# Mutating a minibinder against RsmD

The target was the bacterial 16S rRNA (guanine(966)-N(2))-methyltransferase RsmD.

Target sequence: MRIIAGKFKKAKLISVKSRNTRPTTDFLKEVIFSVLGDCEDKHTLDLYAGSGSLGLEALSRGAKTAVFVDMSENSIKAIKANLQKLNCAEICRIHKKKVAPYLKFESGNFDFIFVDPPYNKDLINPTVELIFNNHLLTENGKIIIERSKNETLKTEWSCYKIYDKDYGDSAVTLLANKIKE

Starting binder, 68 residues: GLTPEEVLEEVLQFYNEFEEYKEIMAEDRENGEYPEYAEMTDEEFDELMDEAFDDLAEIFLEKLREKQ

This is the structural model for those sequences.
């Protein structure tokens, strides 16, 4: 798994061995950042972070900060090693926690919140609900969801979709902040 | 909207970024990073990259229209 663009371009990330990584994983990352565009000065939150690939890509493309949340010790070790390798630990925070408990007590605001849980575990809708209910997005903030195409979002969020497309068995969905009427 | 020069800059930037993505994928294939690459012919890899280009170009063109 590699950083694709920006100041850390081509850096090889330490990966979490228990994940079945496919060539399409880096493609979906390129899709996400093509839709997001420039990350300059953005504050980012990487939920279910794994190796931190999404948050680290955002930092490479100009993001100001990244916060990583994962419950797995192997993920936390990989994230810490990648932060040290890229010399970016000072602008990052790492939380070894389950995502739902973390979100209930987080009070910050983020421009990009990445939601990439294990597929088909019914984690997406509860996570997105906590993000909205705890007001964790900035005014122009976005939730970026990588999911199985068979996982459905709550229909009440359809009006906040700014991108929603299938790529094989996966889908990429972006939601705008609810406060933009 | 964008001037013709600004449009050209956006198009050139898109092609440069795609070439960088393609270089990374080709390096990972050469280095054996993914099991699927070990069984992939050069023609199959080129088709995969052509599909990726088409998908990313669609996103780029939509964003370019939004700037007009």
């Amino acid at each position: 798994m590699r950083i694709i663009a920006g100041k850390f371009k081509k850096a090889k990330l330490i990966s979490v061995k228990s994940r079945n990584t496919r060539p399409t994983t880096d493609f979906l990352k390129e899709v996400i950042f093509s839709v997001l565009g420039d990350c300059e000065d953005k504050h980012t939150l990487d939920l279910y972070a794994g190796s931190g690939s999404l948050g680290l890509e955002a930092l490479s493309r100009g993001a100001k900060t990244a916060v990583f949340v994962d419950m797995s010790e192997n993920s936390i070790k990989a994230i810490k090693a990648n932060l040290q390798k890229l010399n970016c630990a000072e602008i990052c925070r790492i939380h070894k926690k389950k995502v739902a408990p973390y979100l209930k007590f987080e009070s910050g605001n983020f421009d990009f919140i990445f939601v990439d849980p294990p597929y088909n575990k019914d984690l997406i809708n509860p996570t997105v609900e906590l993000i909205f209910n705890n007001h964790l997005l900035t005014e122009n903030g976005k939730i970026i969801i990588e999911r199985s195409k068979n996982e459905t979002l709550k229909t009440e969020w359809s009006c906040y979709k700014i991108y929603d497309k299938d790529y094989g068995d996966s889908a990429v969905t972006l939601l705008a902040n609810k406060i933009k009427e | 909207g964008l001037t013709p020069e600004e449009v050209l800059e956006e198009v050139l930037q898109f092609y440069n970024e795609f070439e960088e993505y393609k270089e990374i994928m080709a390096e990972d294939r050469e280095n054996g990073e993914y099991p699927e690459y070990a069984e992939m012919t050069d023609e199959e890899f080129d088709e995969l990259m052509d599909e990726a280009f088409d998908d990313l170009a669609e996103i780029f063109l939509e964003k370019l229209r939004e700037k007009q």

All structures and changes in binding reported here were computed, not measured.

## Gln24, Glu55 and Val59

Mutant: glutamine in place of the binder's Ile24, glutamate in place of Asp55 and valine in place of Ile59; predicted classification: strongly affinity-reducing. No reliable complex emerged. Ile24 had rested on target Arg2, Ile4 and Lys10, Asp55 on target Phe27 and Tyr167, and Ile59 on target Val31, Ser34, Val35 and Tyr163. Disturbing several packing sites probably undermined the fit.

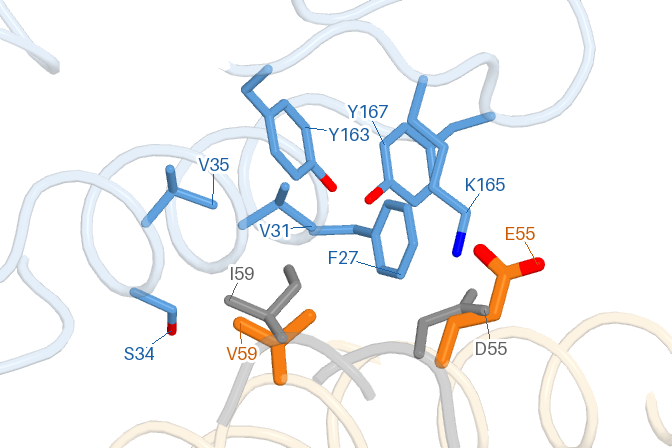
Val59 and Glu55 near target Val31, Val35 and Tyr167, with old side chains gray, new ones orange and target residues blue. In every panel, a dashed line is a polar contact in that particular model; the text goes by what most predictions agree on, which may be fewer bonds.

## Gln31 and Asp58

Glutamine in place of Asn31 and aspartate in place of Glu58, when placed in the running best, left predicted binding about where it was. Gln31 gained a hydrogen bond to target Arg2, while the shorter Asp58 lost the salt bridge to target Lys165. These effects may have cancelled, and the starting design was retained.

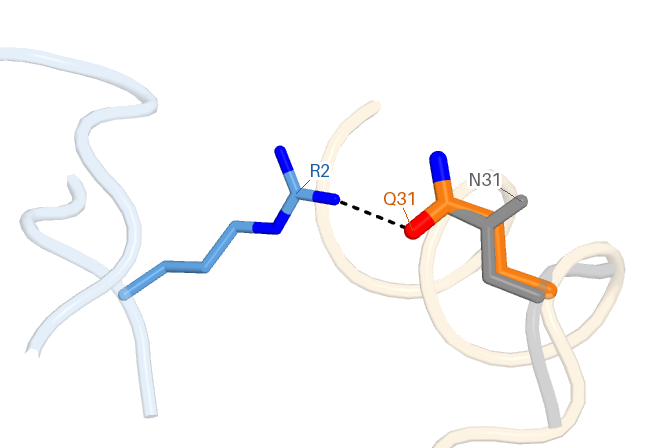
Glutamine in place of Asn31, beside target Arg2.

## Val24 and Pro28

When valine in place of Ile24 and proline in place of Asp28 were introduced, predicted binding was greatly weakened. Val24 no longer packed against target Lys10, and Pro28 gave up a salt bridge to target Arg2. Proline may also have distorted the first helix.

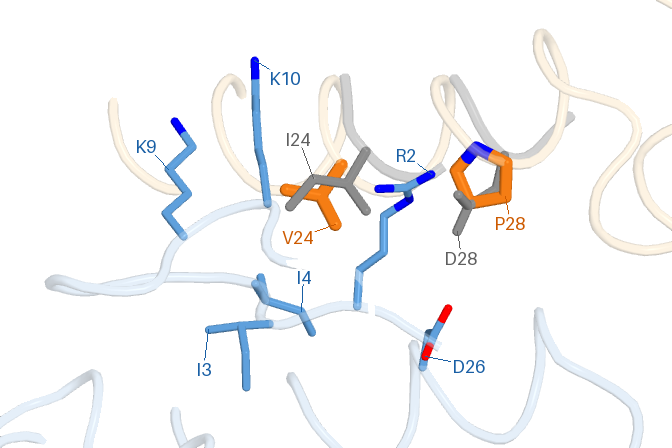
Val24 and Pro28 near target Arg2, Ile4 and Lys10.

## Phe31, Asp33 and Ala36

For phenylalanine in place of Asn31, aspartate in place of Glu33 and alanine in place of Glu36, the takeaway was that modelled binding deteriorated. Asp33 preserved a salt bridge to target Lys12, which Phe31 only grazed. Ala36 made no lasting contact, and binder Tyr34 lost its packing against target Arg22, a possible source of the decline.

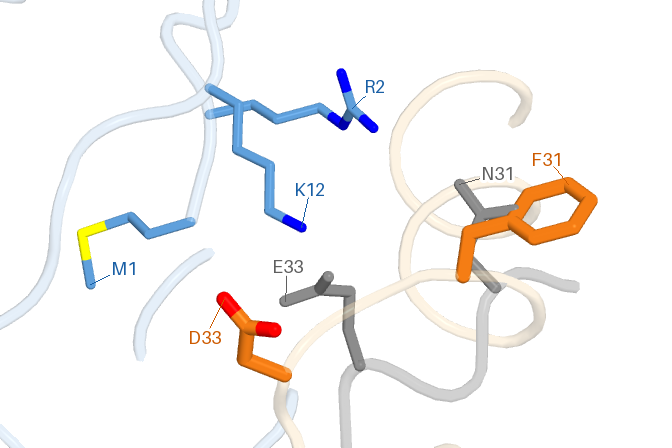
Asp33 and Phe31 near target Met1, Arg2 and Lys12.

## Val25, Gly27 and Asn36

With valine in place of Met25, glycine in place of Glu27 and asparagine in place of Glu36, the target was expected to be held far more weakly. The binder found no convincing placement. Met25 had packed against target Pro23, and Glu27 had paired with target Arg2 and Lys10. Glycine removed that charge and may have loosened the helix.

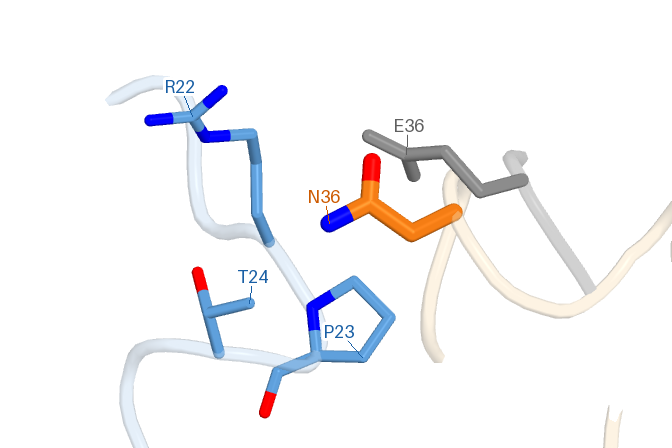
Asn36, laid onto the earlier design's pose, near target Arg22, Pro23 and Thr24.

## Glu31 and Asn63

With glutamate in place of Asn31 and asparagine in place of Lys63, the modelled interface was better than that of the running best. Glu31 formed salt bridges to target Arg2 and Lys12, although binder Glu27 lost its own to Arg2. Position 63 exchanged packing and a backbone hydrogen bond at target Val35 for a backbone hydrogen bond at target Ser34. An acid between two basic residues plausibly helped, and this mutant became the running best.

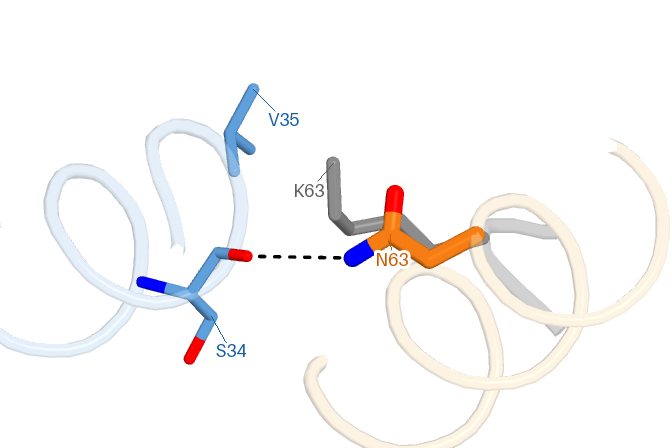
Asparagine in place of Lys63, beside target Ser34 and Val35.

## Leu21, Ser28 and Phe48

Mutant: leucine in place of Tyr21, serine in place of Asp28 and phenylalanine in place of Leu48; predicted classification: affinity-enhancing. Leu21 kept contact with target Ile4 and Glu30 but traded target Phe27 for Asp26. Phe48 packed against Phe27, where Leu48 had made no consistent contact. Ser28 gave up a salt bridge to target Arg2, which binder Glu27 regained, and replaced a like-charge encounter with target Asp26 by a hydrogen bond. Relieved repulsion and new aromatic packing could both have contributed. All three mutations were carried forward.

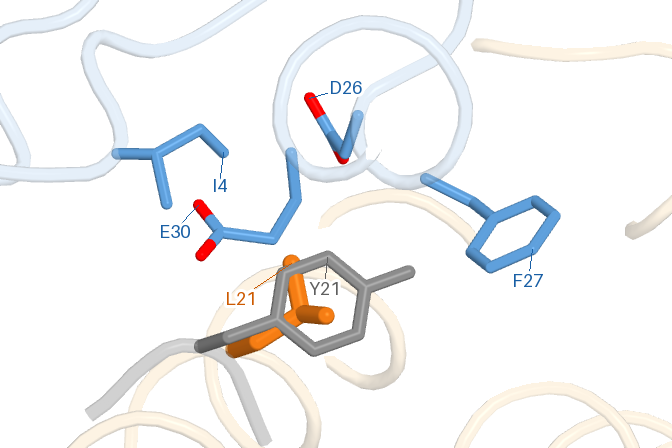
Leucine in place of Tyr21, among target Ile4, Asp26, Phe27 and Glu30.

## Lys31, Ala34 and Ala56

Lysine in place of Glu31, with alanine in place of both Tyr34 and Leu56, shifted predicted binding very unfavorably. No dependable complex was obtained. Lysine probably repelled target Arg2 and Lys12. The alanines removed side chains that had covered target Pro23, Thr25 and Asp26 (Tyr34) and target Phe27, Glu30 and Val31 (Leu56).

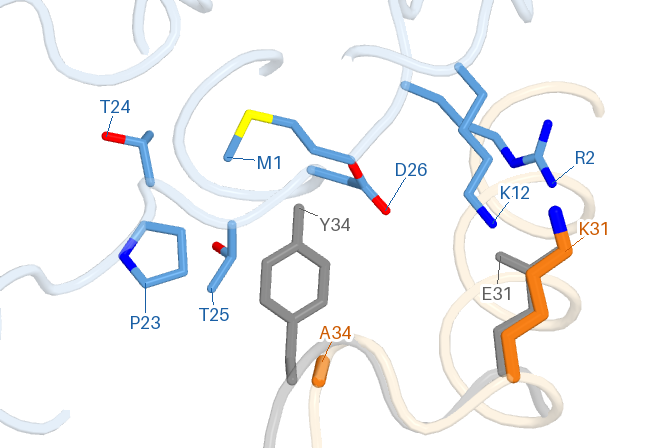
Ala34 and Lys31, laid onto the earlier design's pose, near target Arg2, Lys12, Pro23 and Asp26.

## Asn21 and Leu63

When asparagine in place of Leu21 and leucine in place of Asn63 were introduced, computed binding was severely weakened. The binder's position became uncertain. Polar asparagine presumably suited target Ile4 poorly, while leucine's side chain could not hydrogen-bond to the backbone of target Ser34.

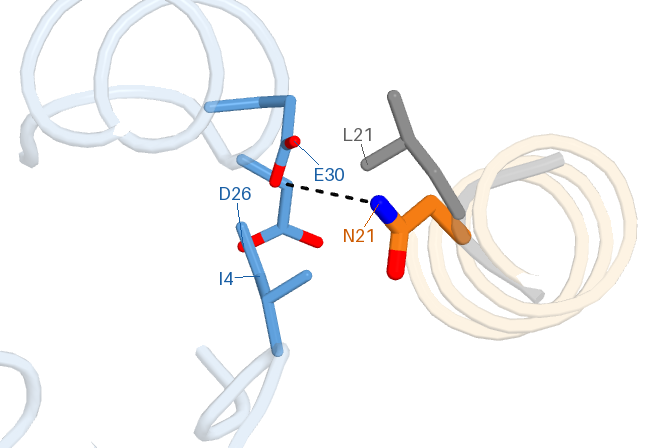
Asparagine in place of Leu21, near target Ile4, Asp26 and Glu30.

## His33, Lys52 and Val56

For histidine in place of Glu33, lysine in place of Ala52 and valine in place of Leu56, predicted binding deteriorated sharply. No credible arrangement emerged. Glu33 had engaged target Met1, and Ala52 and Leu56 had both packed against target Phe27. A long, charged lysine and a shortened hydrophobic side chain may have fitted that ring badly.

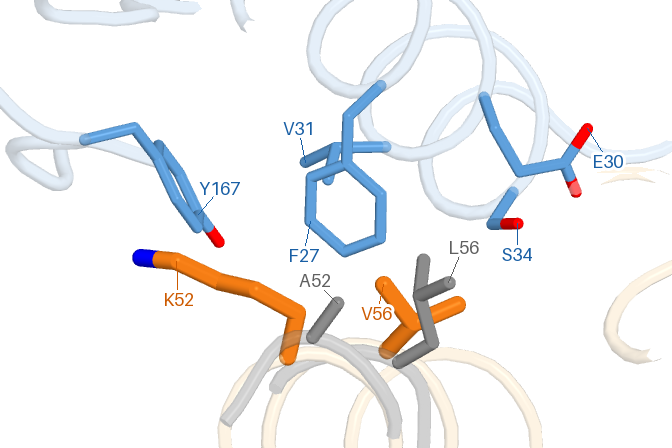
Val56 and Lys52 near target Phe27, Glu30 and Val31.

## Tyr21 and Arg24

With tyrosine in place of Leu21 and arginine in place of Ile24, the target was expected to be held much more weakly. The complex could not be modelled with confidence. Tyrosine had been accommodated in the starting design, so suspicion fell mainly on arginine, which brought positive charge to a packing site flanked by target Arg2 and Lys10.

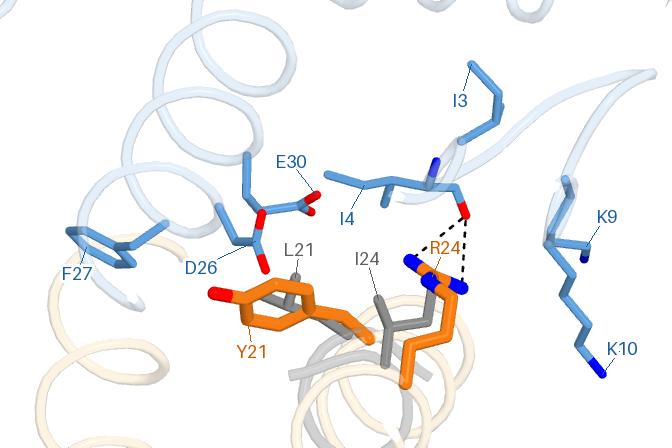
Arg24 and Tyr21 near target Ile4, Lys10 and Phe27.

## Gln34 and Lys59

With glutamine in place of Tyr34 and lysine in place of Ile59, the predicted interface was far worse than that of the running best. No trustworthy pose remained. Glutamine lacked the ring that had lain against target Pro23 and Thr25, and lysine's charge was probably unwelcome beside target Val31 and Val35.

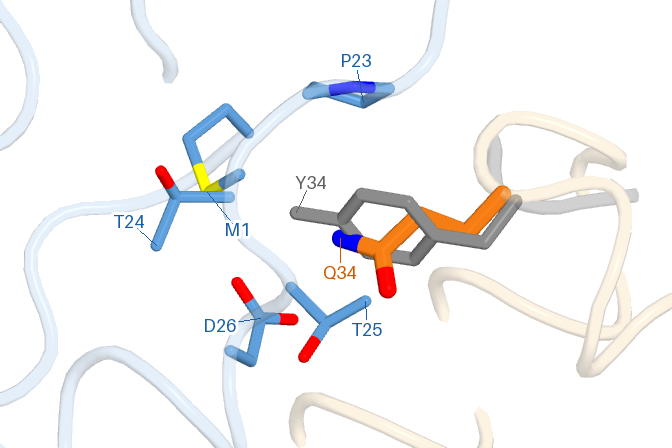
Glutamine in place of Tyr34, near target Pro23, Thr25 and Asp26.

## Gln58 and Met59

Mutant: glutamine in place of Glu58 and methionine in place of Ile59; predicted classification: strongly affinity-reducing. Gln58 lost the salt bridge to target Lys165, Met59 missed target Val35, and binder Asp55 stopped packing against target Phe27 and Tyr167. That salt bridge had been lost earlier in a neutral mutant, so the packing losses seemed the likelier cause.

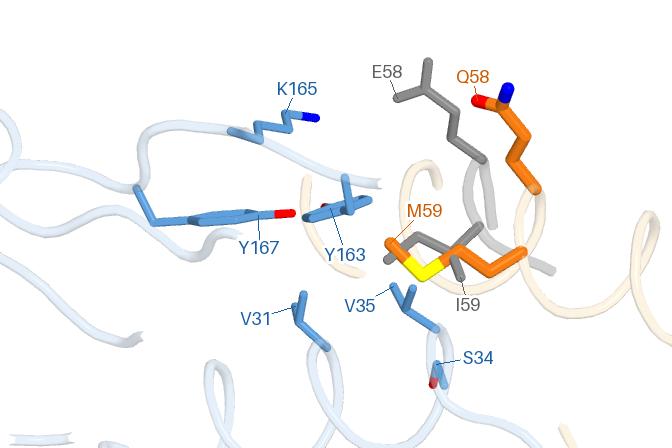
Met59 and Gln58 near target Val35, Tyr163 and Lys165.

## Gln31, Lys36 and Val59

Glutamine in place of Glu31, lysine in place of Glu36 and valine in place of Ile59 shifted modelled binding very unfavorably. The binder had no well-defined placement. Gln31 could not form salt bridges to target Arg2 and Lys12, Lys36 reversed a charge that had paired with target Arg22, and Val59 offered less hydrophobic surface. Any of these could have mattered.

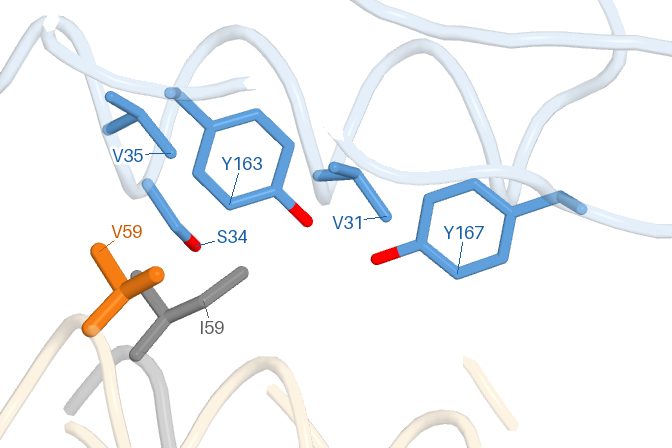
Valine in place of Ile59, near target Val31, Val35 and Tyr163.

## Val26 and Gln44

When valine in place of Ala26 and glutamine in place of Glu44 were introduced, predicted binding was improved. Neither position touched the target consistently, before or after. Elsewhere, binder Tyr37 gained packing and a hydrogen bond with target Asp26, Tyr34 shifted its hydrogen bond to that residue's backbone, and Met25 withdrew. The effect may have been indirect, but the contacts did not establish a cause. This mutant became the running best.

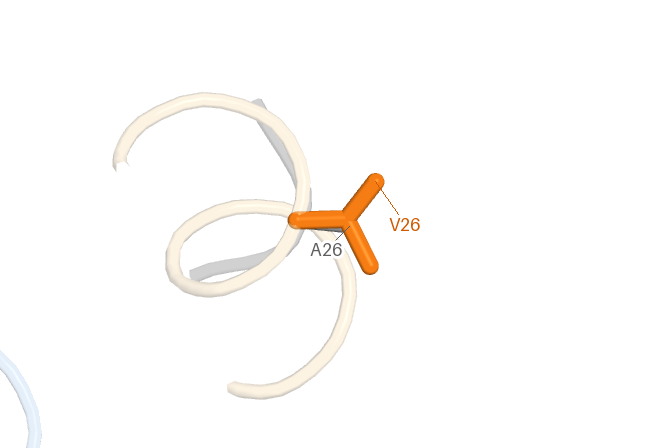
Valine in place of Ala26, with no target residue close enough to be drawn.

## Phe21 and Tyr25

For phenylalanine in place of Leu21 and tyrosine in place of Met25, the takeaway was that computed binding deteriorated. Phe21 traded target Asp26 for Phe27, and Tyr25 gained hydrogen bonds to the backbone of target Pro23 and Phe27. However, binder Ile24 and Ser28 lost their contacts with target Asp26. The larger rings may have added contacts at the expense of the existing fit.

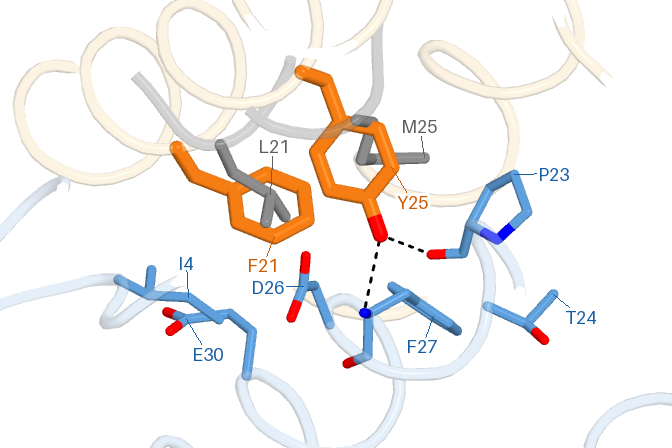
Phe21 and Tyr25 near target Ile4, Pro23, Asp26 and Phe27.

## Asn25 and Val59

With asparagine in place of Met25 and valine in place of Ile59, the target was expected to be held far more weakly. Position 25 remained marginal, though binder Tyr37 lost its hydrogen bond to target Asp26. Val59 kept target Ser34 and Val35 but lost Val31 and Tyr163, suggesting that valine was too short to span this patch.

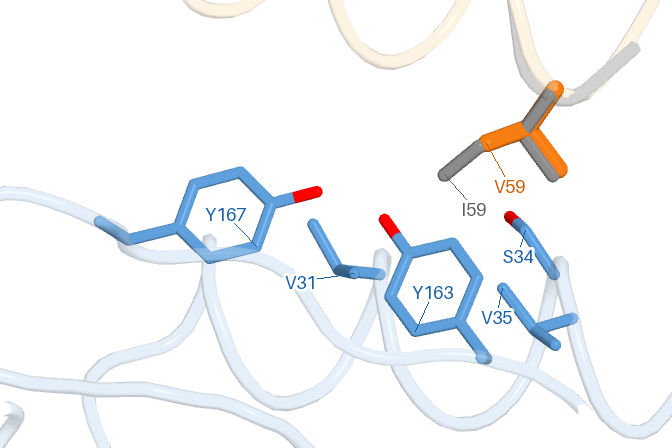
Valine in place of Ile59, near target Val31, Ser34, Val35 and Tyr163.

## Lys13, Ile28 and Ala55

With lysine in place of Gln13, isoleucine in place of Ser28 and alanine in place of Asp55, the modelled interface was much worse than that of the running best. Position 13 stayed out of steady contact. Ile28 packed against target Asp26 without serine's hydrogen bond. Ala55 lost a salt bridge to target Lys165 and scarcely reached target Phe27 and Tyr167. Both polar losses probably contributed.

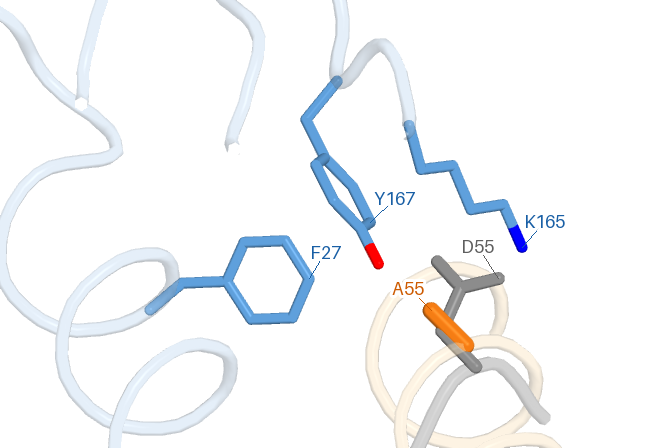
Alanine in place of Asp55, near target Phe27, Lys165 and Tyr167.

## The resulting design

The overall best carried Leu21, Val26, Ser28, Glu31, Gln44, Phe48 and Asn63. Its interface was modelled confidently, and its predicted binding was far better than the starting design's.

Final sequence: GLTPEEVLEEVLQFYNEFEELKEIMVESREEGEYPEYAEMTDEQFDEFMDEAFDDLAEIFLENLREKQ

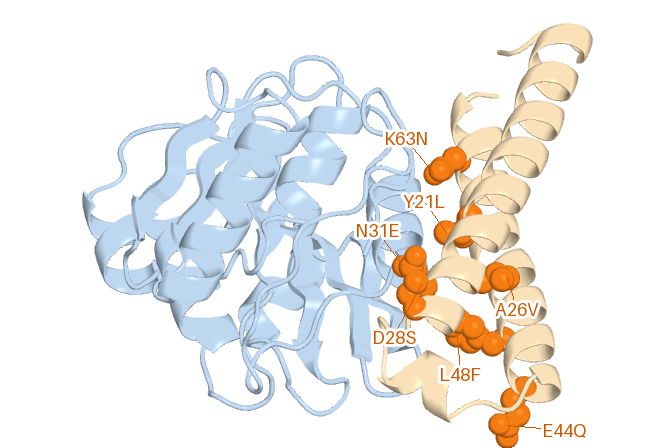
The final complex, with the target pale blue, the binder pale orange and the mutated side chains as orange spheres.

## What the target wants from a binder

Because mutations always came in groups, each positional preference is an inference. The predictions favored a closely fitted hydrophobic core: binder Leu21 and Ile24 against target Ile4, binder Phe48, Ala52 and Leu56 around target Phe27, and binder Ile59 across target Val31, Val35 and Tyr163. Every mutant that replaced Ile24, Leu56 or Ile59 fared far worse.

Around this core, the predictions favored acids facing the target's basic residues: binder Glu27 and Glu31 at Arg2, Glu31 also at Lys12, and Asp55 and Glu58 at Lys165. Acidic target Asp26 appeared to prefer neutral hydrogen-bonding partners, namely binder Ser28, Tyr34 and Tyr37, while binder Asn63 suited the backbone of target Ser34.

The predictions disfavored shortening or charging the core side chains, removing the Tyr34 ring, putting proline or glycine into the first helix, and placing positive charge opposite target Arg2, Lys10, Lys12 or Arg22.